# Designing a minibinder for Myxococcia cytochrome C

The target is cytochrome C from Myxococcia.

Target sequence: MSLGLWLFTIGYSGYYFIFGTTTKNTVDKRVAVVLSSSDREFILDEMRGLLKGLRDIMEGLSKDNMKDISKALSNMGMKAAAHESHTLHRRLPIGFKMMGMGLRKKMDKLSTQLSQKKINRKQLLTELTTSMNTCVSCHSTYKIVTTYNSDKNPQRTKK

Starting binder: DYEIYKLQLEIDKLMLKLFKIDLENMPDSPAARIKRKAMKEFEKSIDEFEKILKEYKKNKGNKKKQKEIEKELDRVQEKMLDLILKIAFT

This is the structural model for those sequences.
Amino acid sequence: MSLGLWLFTIGYSGYYFIFGTTTKNTVDKRVAVVLSSSDREFILDEMRGLLKGLRDIMEGLSKDNMKDISKALSNMGMKAAAHESHTLHRRLPIGFKMMGMGLRKKMDKLSTQLSQKKINRKQLLTELTTSMNTCVSCHSTYKIVTTYNSDKNPQRTKK
Amino acid sequence: DYEIYKLQLEIDKLMLKLFKIDLENMPDSPAARIKRKAMKEFEKSIDEFEKILKEYKKNKGNKKKQKEIEKELDRVQEKMLDLILKIAFT
């Protein structure tokens, strides 16, 4: 997988620099991950699910409902990513996959610890704050773009 | 208590940072404009939450007053939760 992805990444490296650095108004230095429109929509749906999960955790905290919080954490875990296509896994950079998997495994761990009353609200929020740094790191490193299958001309060459 | 709300504020600020990263690079569209407007409201709500949290800290030891301030903190947090959904699902 990683060697095959590396060969495709090398072939798409010029592609990435053209797409990932060409915002009209800013220099965007993030690594562009090129996906089909359907794979991009799948990733965006996963991100929306993670945001809803965070929202549900915060709502559960205000309502003092630890059961709802544990459920929200579980919904953000590895089961939520079980339906990713084999093709999508091949196209995602290993750093992207490792950060996403690490986050989801952490959410499963926190859900279990909360259900077992091994952590309290302060410890949960502290761990969530640490996990948010992973979210910021991934979003600062990568961007998702669609393929250029209908555009045969080079994009603008500016960075 | 104060430390719980302080951690909530920290998480909200990190969410704003994520929203700024994603929406700054989003191509212009009607949906993007709605998301950006909601993000600006979210940022203002963070400022409001932070001001109310300072009042919460100033009233340390006044349990009755702190309960009233907690209701305001919870109200602002609920508003921010609604904005998160608007940003996510628009």

All structures and binding effects here are computational predictions; none was measured in a laboratory.

## The faces of binder helices 1 and 3

Problem: In helix 1, binder Q8 touches target M58, and binder M15 touches target L54. Is Q8M/M15I predicted to hurt or help binding?

Solution: It helps, and becomes the running best. M8 adds target L125, I15 keeps L54, and binder I11 gains target L54 and L128. Methionine probably suits this nonpolar patch better than glutamine, though either edit could be responsible.

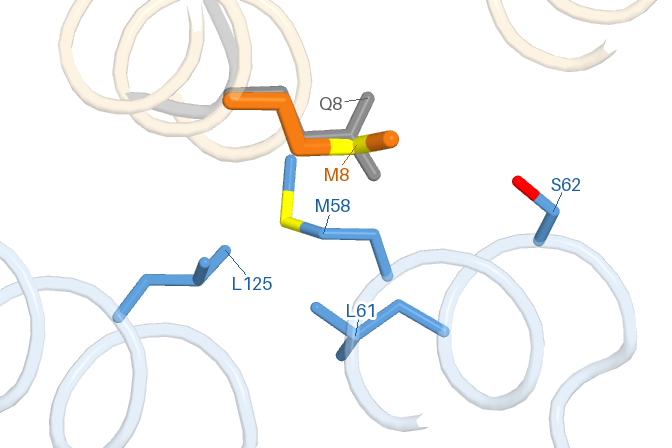
Q8M beside target M58, L61, S62 and L125, with the old side chain gray, the new one orange and target residues blue. The close-ups each come from a single predicted structure, whose polar contacts are dashed; the description keeps to bonds found in a majority of the models.

Problem: Binder L14 meets target M132, while F89 in helix 3 meets target R48 and K52. Does L14F/F89Y strengthen or weaken the modelled complex?

Solution: It weakens it greatly and is dropped, like every losing candidate. No reliable binding arrangement emerges, so contacts cannot explain the loss.

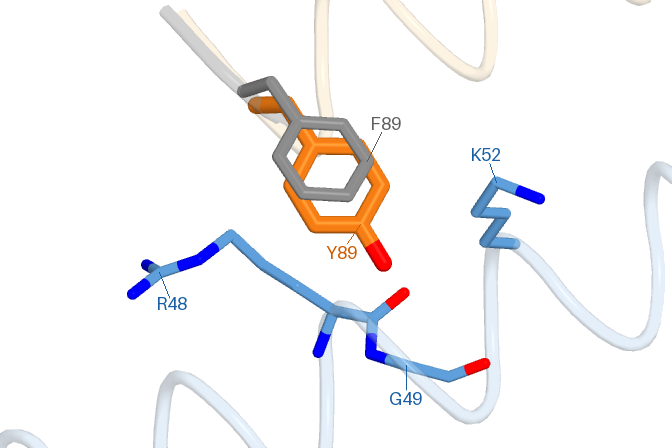
F89Y overlaid on the earlier pose, near target R48, G49 and K52.

Problem: Binder M8 touches target M58 and L125; binder L81, in helix 3, lies against target R55, M58 and E59. Does predicted binding get worse or better with M8Q/L81V?

Solution: Much worse, most likely, with no dependable placement. A polar residue at 8 and a shorter one at 81 may both leave M58 less covered.

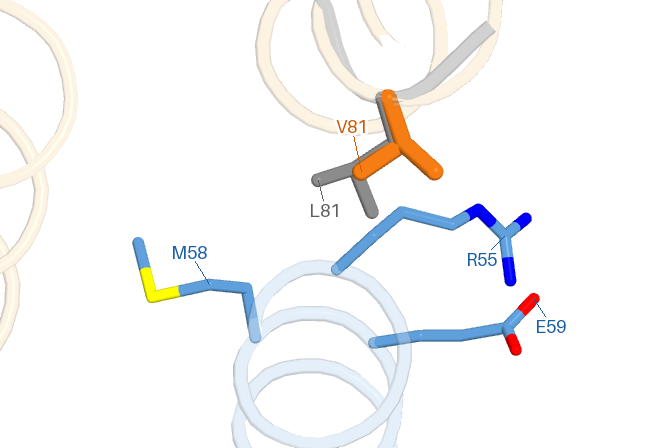
L81V overlaid on the earlier pose, near target R55, M58 and E59.

Problem: Binder I15 touches target L54, L81 spans target R55, M58 and E59, and A88 grazes target R48 and L51. Should I15M/L81E/A88Q hurt or help predicted binding?

Solution: It hurts badly, leaving the placement uncertain. Glutamate might repel target E59, but the edits cannot be separated.

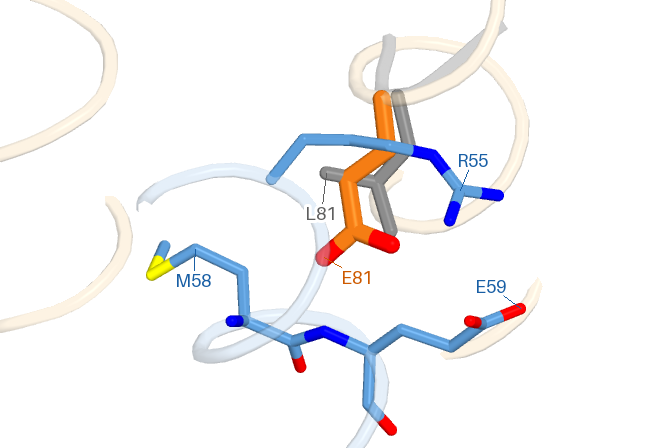
L81E overlaid on the earlier pose, near target R55, M58 and E59.

Problem: Binder M8 contacts target M58 and L125; binder K79 has no lasting partner. Does M8P/K79I strengthen or weaken the computed complex?

Solution: It weakens it sharply, and no convincing fit appears. Proline lacks the backbone NH that helices need and probably distorts helix 1.

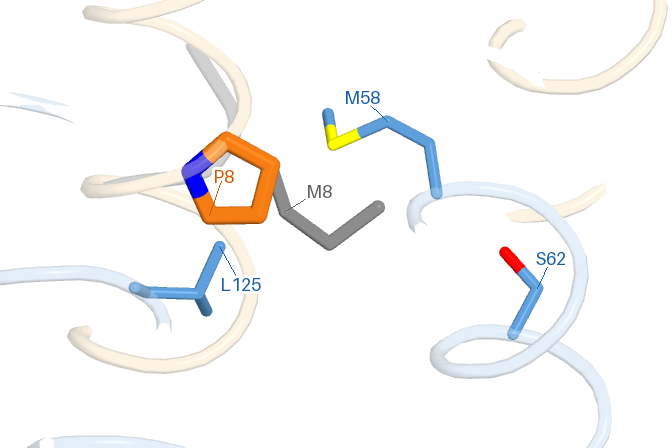
M8P overlaid on the earlier pose, near target M58, S62 and L125.

## Around target M132 and L51

Problem: Binder L14 touches target M132, A88 grazes target R48 and L51, and F89 meets target R48 and K52. Is binding expected to get worse or better with L14F/A88G/F89I?

Solution: Much worse. F14 reaches target T129, M132 and V136, G88 skims L51, and I89 touches L51 and forms a backbone hydrogen bond with R48. Binder M8 gains target L61, but binder I15 and I21 lose target L54 and H139. Both L14F candidates lose, suggesting that the ring may displace its neighbours.

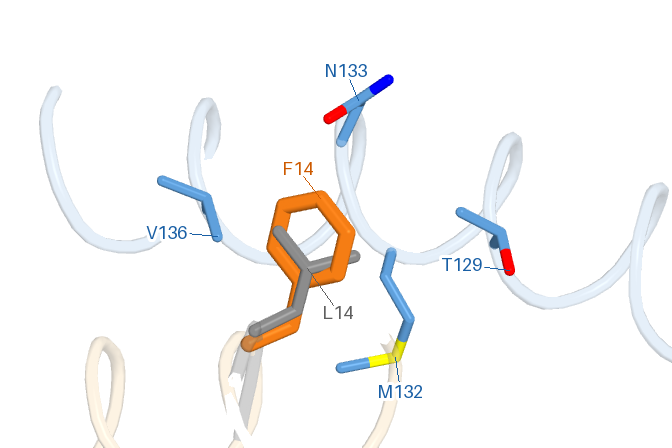
L14F beside target T129, M132, N133 and V136.

Problem: Binder F19 rests against target L51, and binder D82 brushes target R55. Is F19M/D82G predicted to hurt or help?

Solution: It hurts greatly, with no trustworthy arrangement. Methionine may cover L51 less well, and glycine may loosen helix 3.

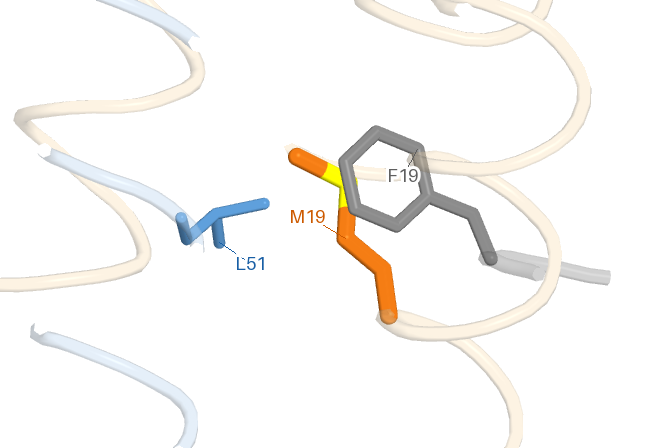
F19M beside target L51.

Problem: Binder D12 grazes target M58, while the binder's loop residue D28 has no stable contact. Does D12R/D28Y strengthen or weaken the modelled complex?

Solution: It weakens it substantially. R12 settles against M58, and Y28 finds no partner. Binder L7, M8 and L18 gain target K122, L61 and M132 respectively, while binder I11 loses target L54. These contacts do not readily explain so large a loss.

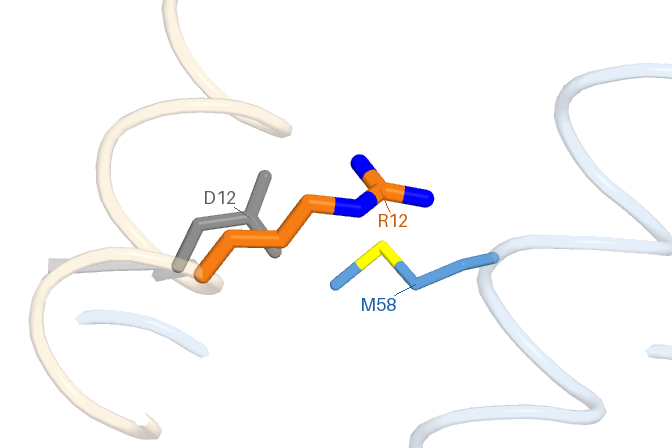
D12R beside target M58.

Problem: Binder L18 touches target C135, V136 and H139, F89 touches target R48 and K52, and M39 in helix 2 has no steady partner. Does predicted binding get worse or better with L18I/M39R/F89Y?

Solution: Better, most likely, and this becomes the running best. I18 and Y89 keep the same partners, and R39 gains none, so contacts leave the improvement unexplained. Tyrosine is evidently tolerated here, pointing suspicion for the L14F/F89Y loss toward L14F.

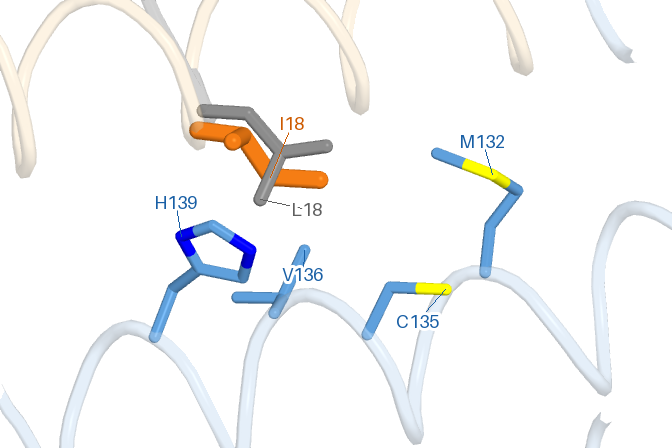
L18I beside target M132, C135, V136 and H139.

## Along helix 1 and into the following loop

Problem: Binder I4 nestles against target R121, K122 and L125, and binder D12 grazes target M58. Should I4T/D12N hurt or help computed binding?

Solution: It hurts severely. T4 only brushes its partners, while N12 still skims M58. Smaller, more polar threonine probably covers L125 and the arginine and lysine carbon chains poorly.

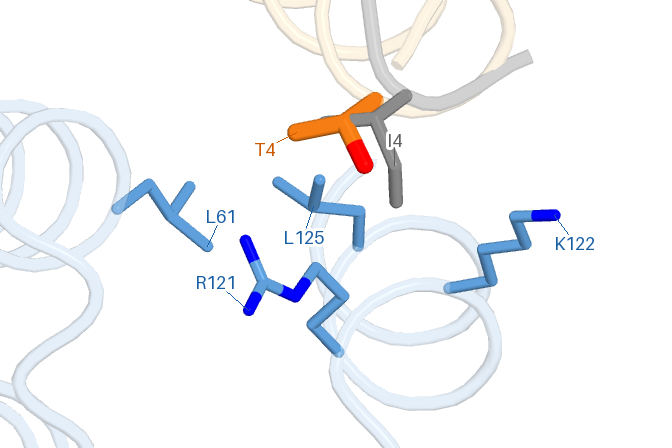
I4T beside target L61, R121, K122 and L125.

Problem: Binder L14 now touches target M132 and V136, and the binder's loop residue N25 touches target D28. Does L14N/N25F strengthen or weaken the predicted complex?

Solution: It strengthens it, and both edits join the running best. N14 keeps its partners, F25 spreads across target V27, D28 and R156, and binder E10 picks up target T129. The ring's broader reach is a plausible cause, although N14 may contribute.

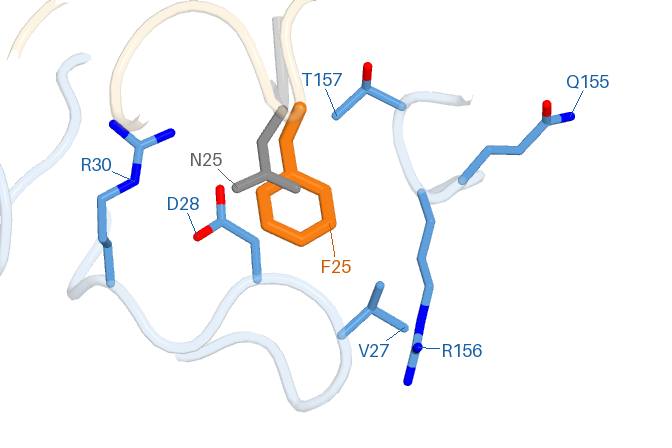
N25F beside target V27, D28, R30 and R156.

## The core and target R55

Problem: Binder I11 contacts target M58 and M132, and binder L81 contacts target R55, M58 and E59. Is binding expected to get worse or better with I11P/L81F?

Solution: Far worse, without a credible placement. Proline again may disrupt helix 1, obscuring the effect of F81.

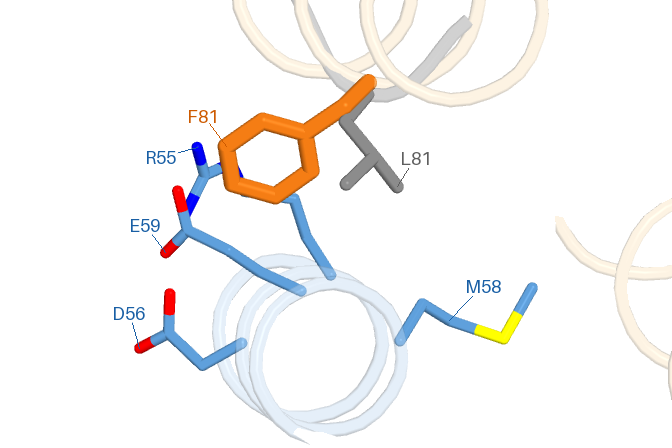
L81F overlaid on the earlier pose, near target R55, D56, M58 and E59.

Problem: Binder I18 meets target C135, V136 and H139, and binder F19 meets target L51. Is I18Y/F19Y predicted to hurt or help?

Solution: It hurts heavily, and the binder finds no reliable position. Extra bulk at 18 or buried hydroxyl groups could be responsible.

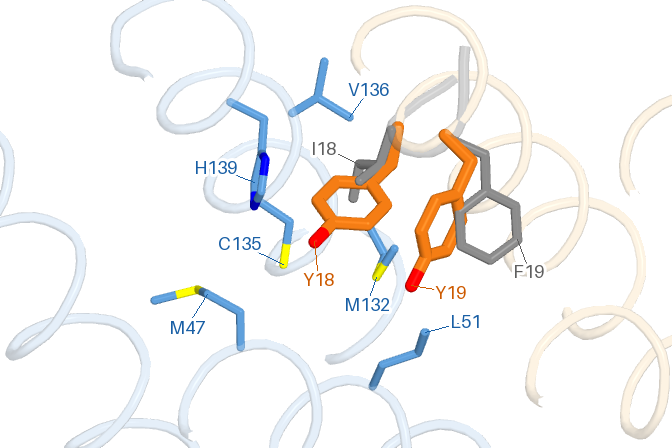
I18Y/F19Y beside target L51, M132, C135, V136 and H139.

Problem: Binder I15 touches target L54, and binder L81 touches target R55, M58 and E59. Does I15F/L81F strengthen or weaken the modelled complex?

Solution: It weakens it greatly. F15 reaches target L51, L54 and M132, and F81 meets L54, R55 and M58. However, binder K17, F19 and I21 lose target V136, L51 and H139 respectively. The rings may wedge helix 1 away.

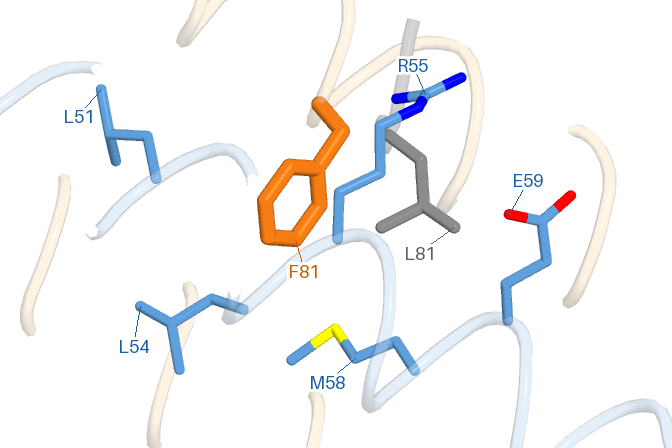
L81F beside target L51, L54, R55, M58 and E59.

Problem: Binder E24 brushes target R156, K40 has no lasting partner, and L81 spans target R55, M58 and E59. Does predicted binding get worse or better with E24Q/K40R/L81R?

Solution: Better, most likely, and all these edits enter the running best. Q24 and R40 make no steady contact. R81 keeps leucine's partners and hydrogen-bonds to target S62. That bond may outweigh repulsion from nearby R55, though L81R is not tested alone.

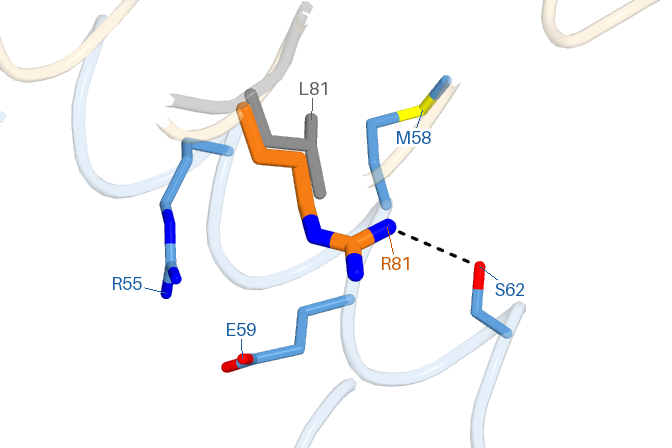
L81R beside target R55, M58, E59 and S62.

Problem: Binder I11 touches target M58 and L128; binder R81 lies along target R55, M58 and E59 and bonds to S62. Should I11M/R81K hurt or help predicted binding?

Solution: It hurts badly. M11 meets target L54, L128, T129 and M132. K81 touches R55 and forms a salt bridge with E59, but loses S62. Binder D12 and Q77 gain polar bonds to R55, while binder I15 and L85 lose L54 and R55 respectively. Both edited residues leave M58, and the new bonds apparently cannot compensate.

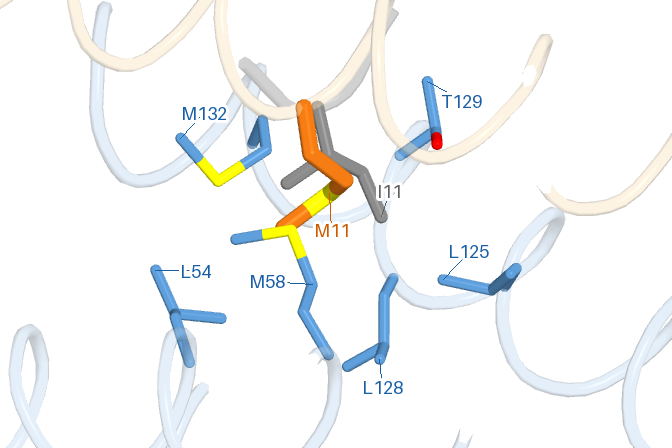
I11M beside target L54, M58, L128, T129 and M132.

## What this target wants

The overall best carries Q8M/L14N/M15I/L18I/E24Q/N25F/M39R/K40R/L81R/F89Y. It has a confidently modelled interface and is predicted to bind far better than the start.

Best design: DYEIYKLMLEIDKNILKIFKIDLQFMPDSPAARIKRKARREFEKSIDEFEKILKEYKKNKGNKKKQKEIEKELDRVQEKMRDLILKIAYT

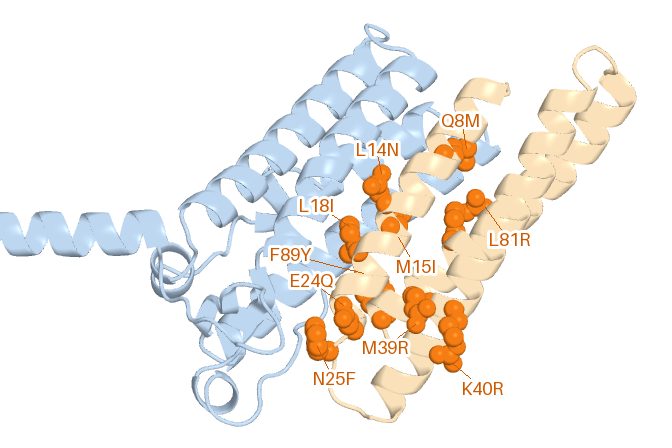
The whole final complex, with the target pale blue, the binder pale orange and side chains that differ from the start as orange spheres.

Because edits came in groups, individual preferences are inferences. The predictions favor a largely nonpolar face on binder helix 1: I4 against target L125, M8 and I11 around target M58, I15 at target L54, I18 by target V136 and H139, and F19 at target L51. Binder position 14 accepts compact, polar asparagine, and binder D22 hydrogen-bonds to target H139.

Elsewhere they favor an aromatic ring at binder 25 against target V27 and D28, arginine at binder 81 to cover target M58 and reach S62, and an aromatic residue at binder 89 beside target R48 and K52.

They disfavor proline in helix 1, glycine in helix 3, a smaller polar residue at binder 4, and rings at binder 14, 15, 18 or 81. Treat new contacts with caution when they displace established packing.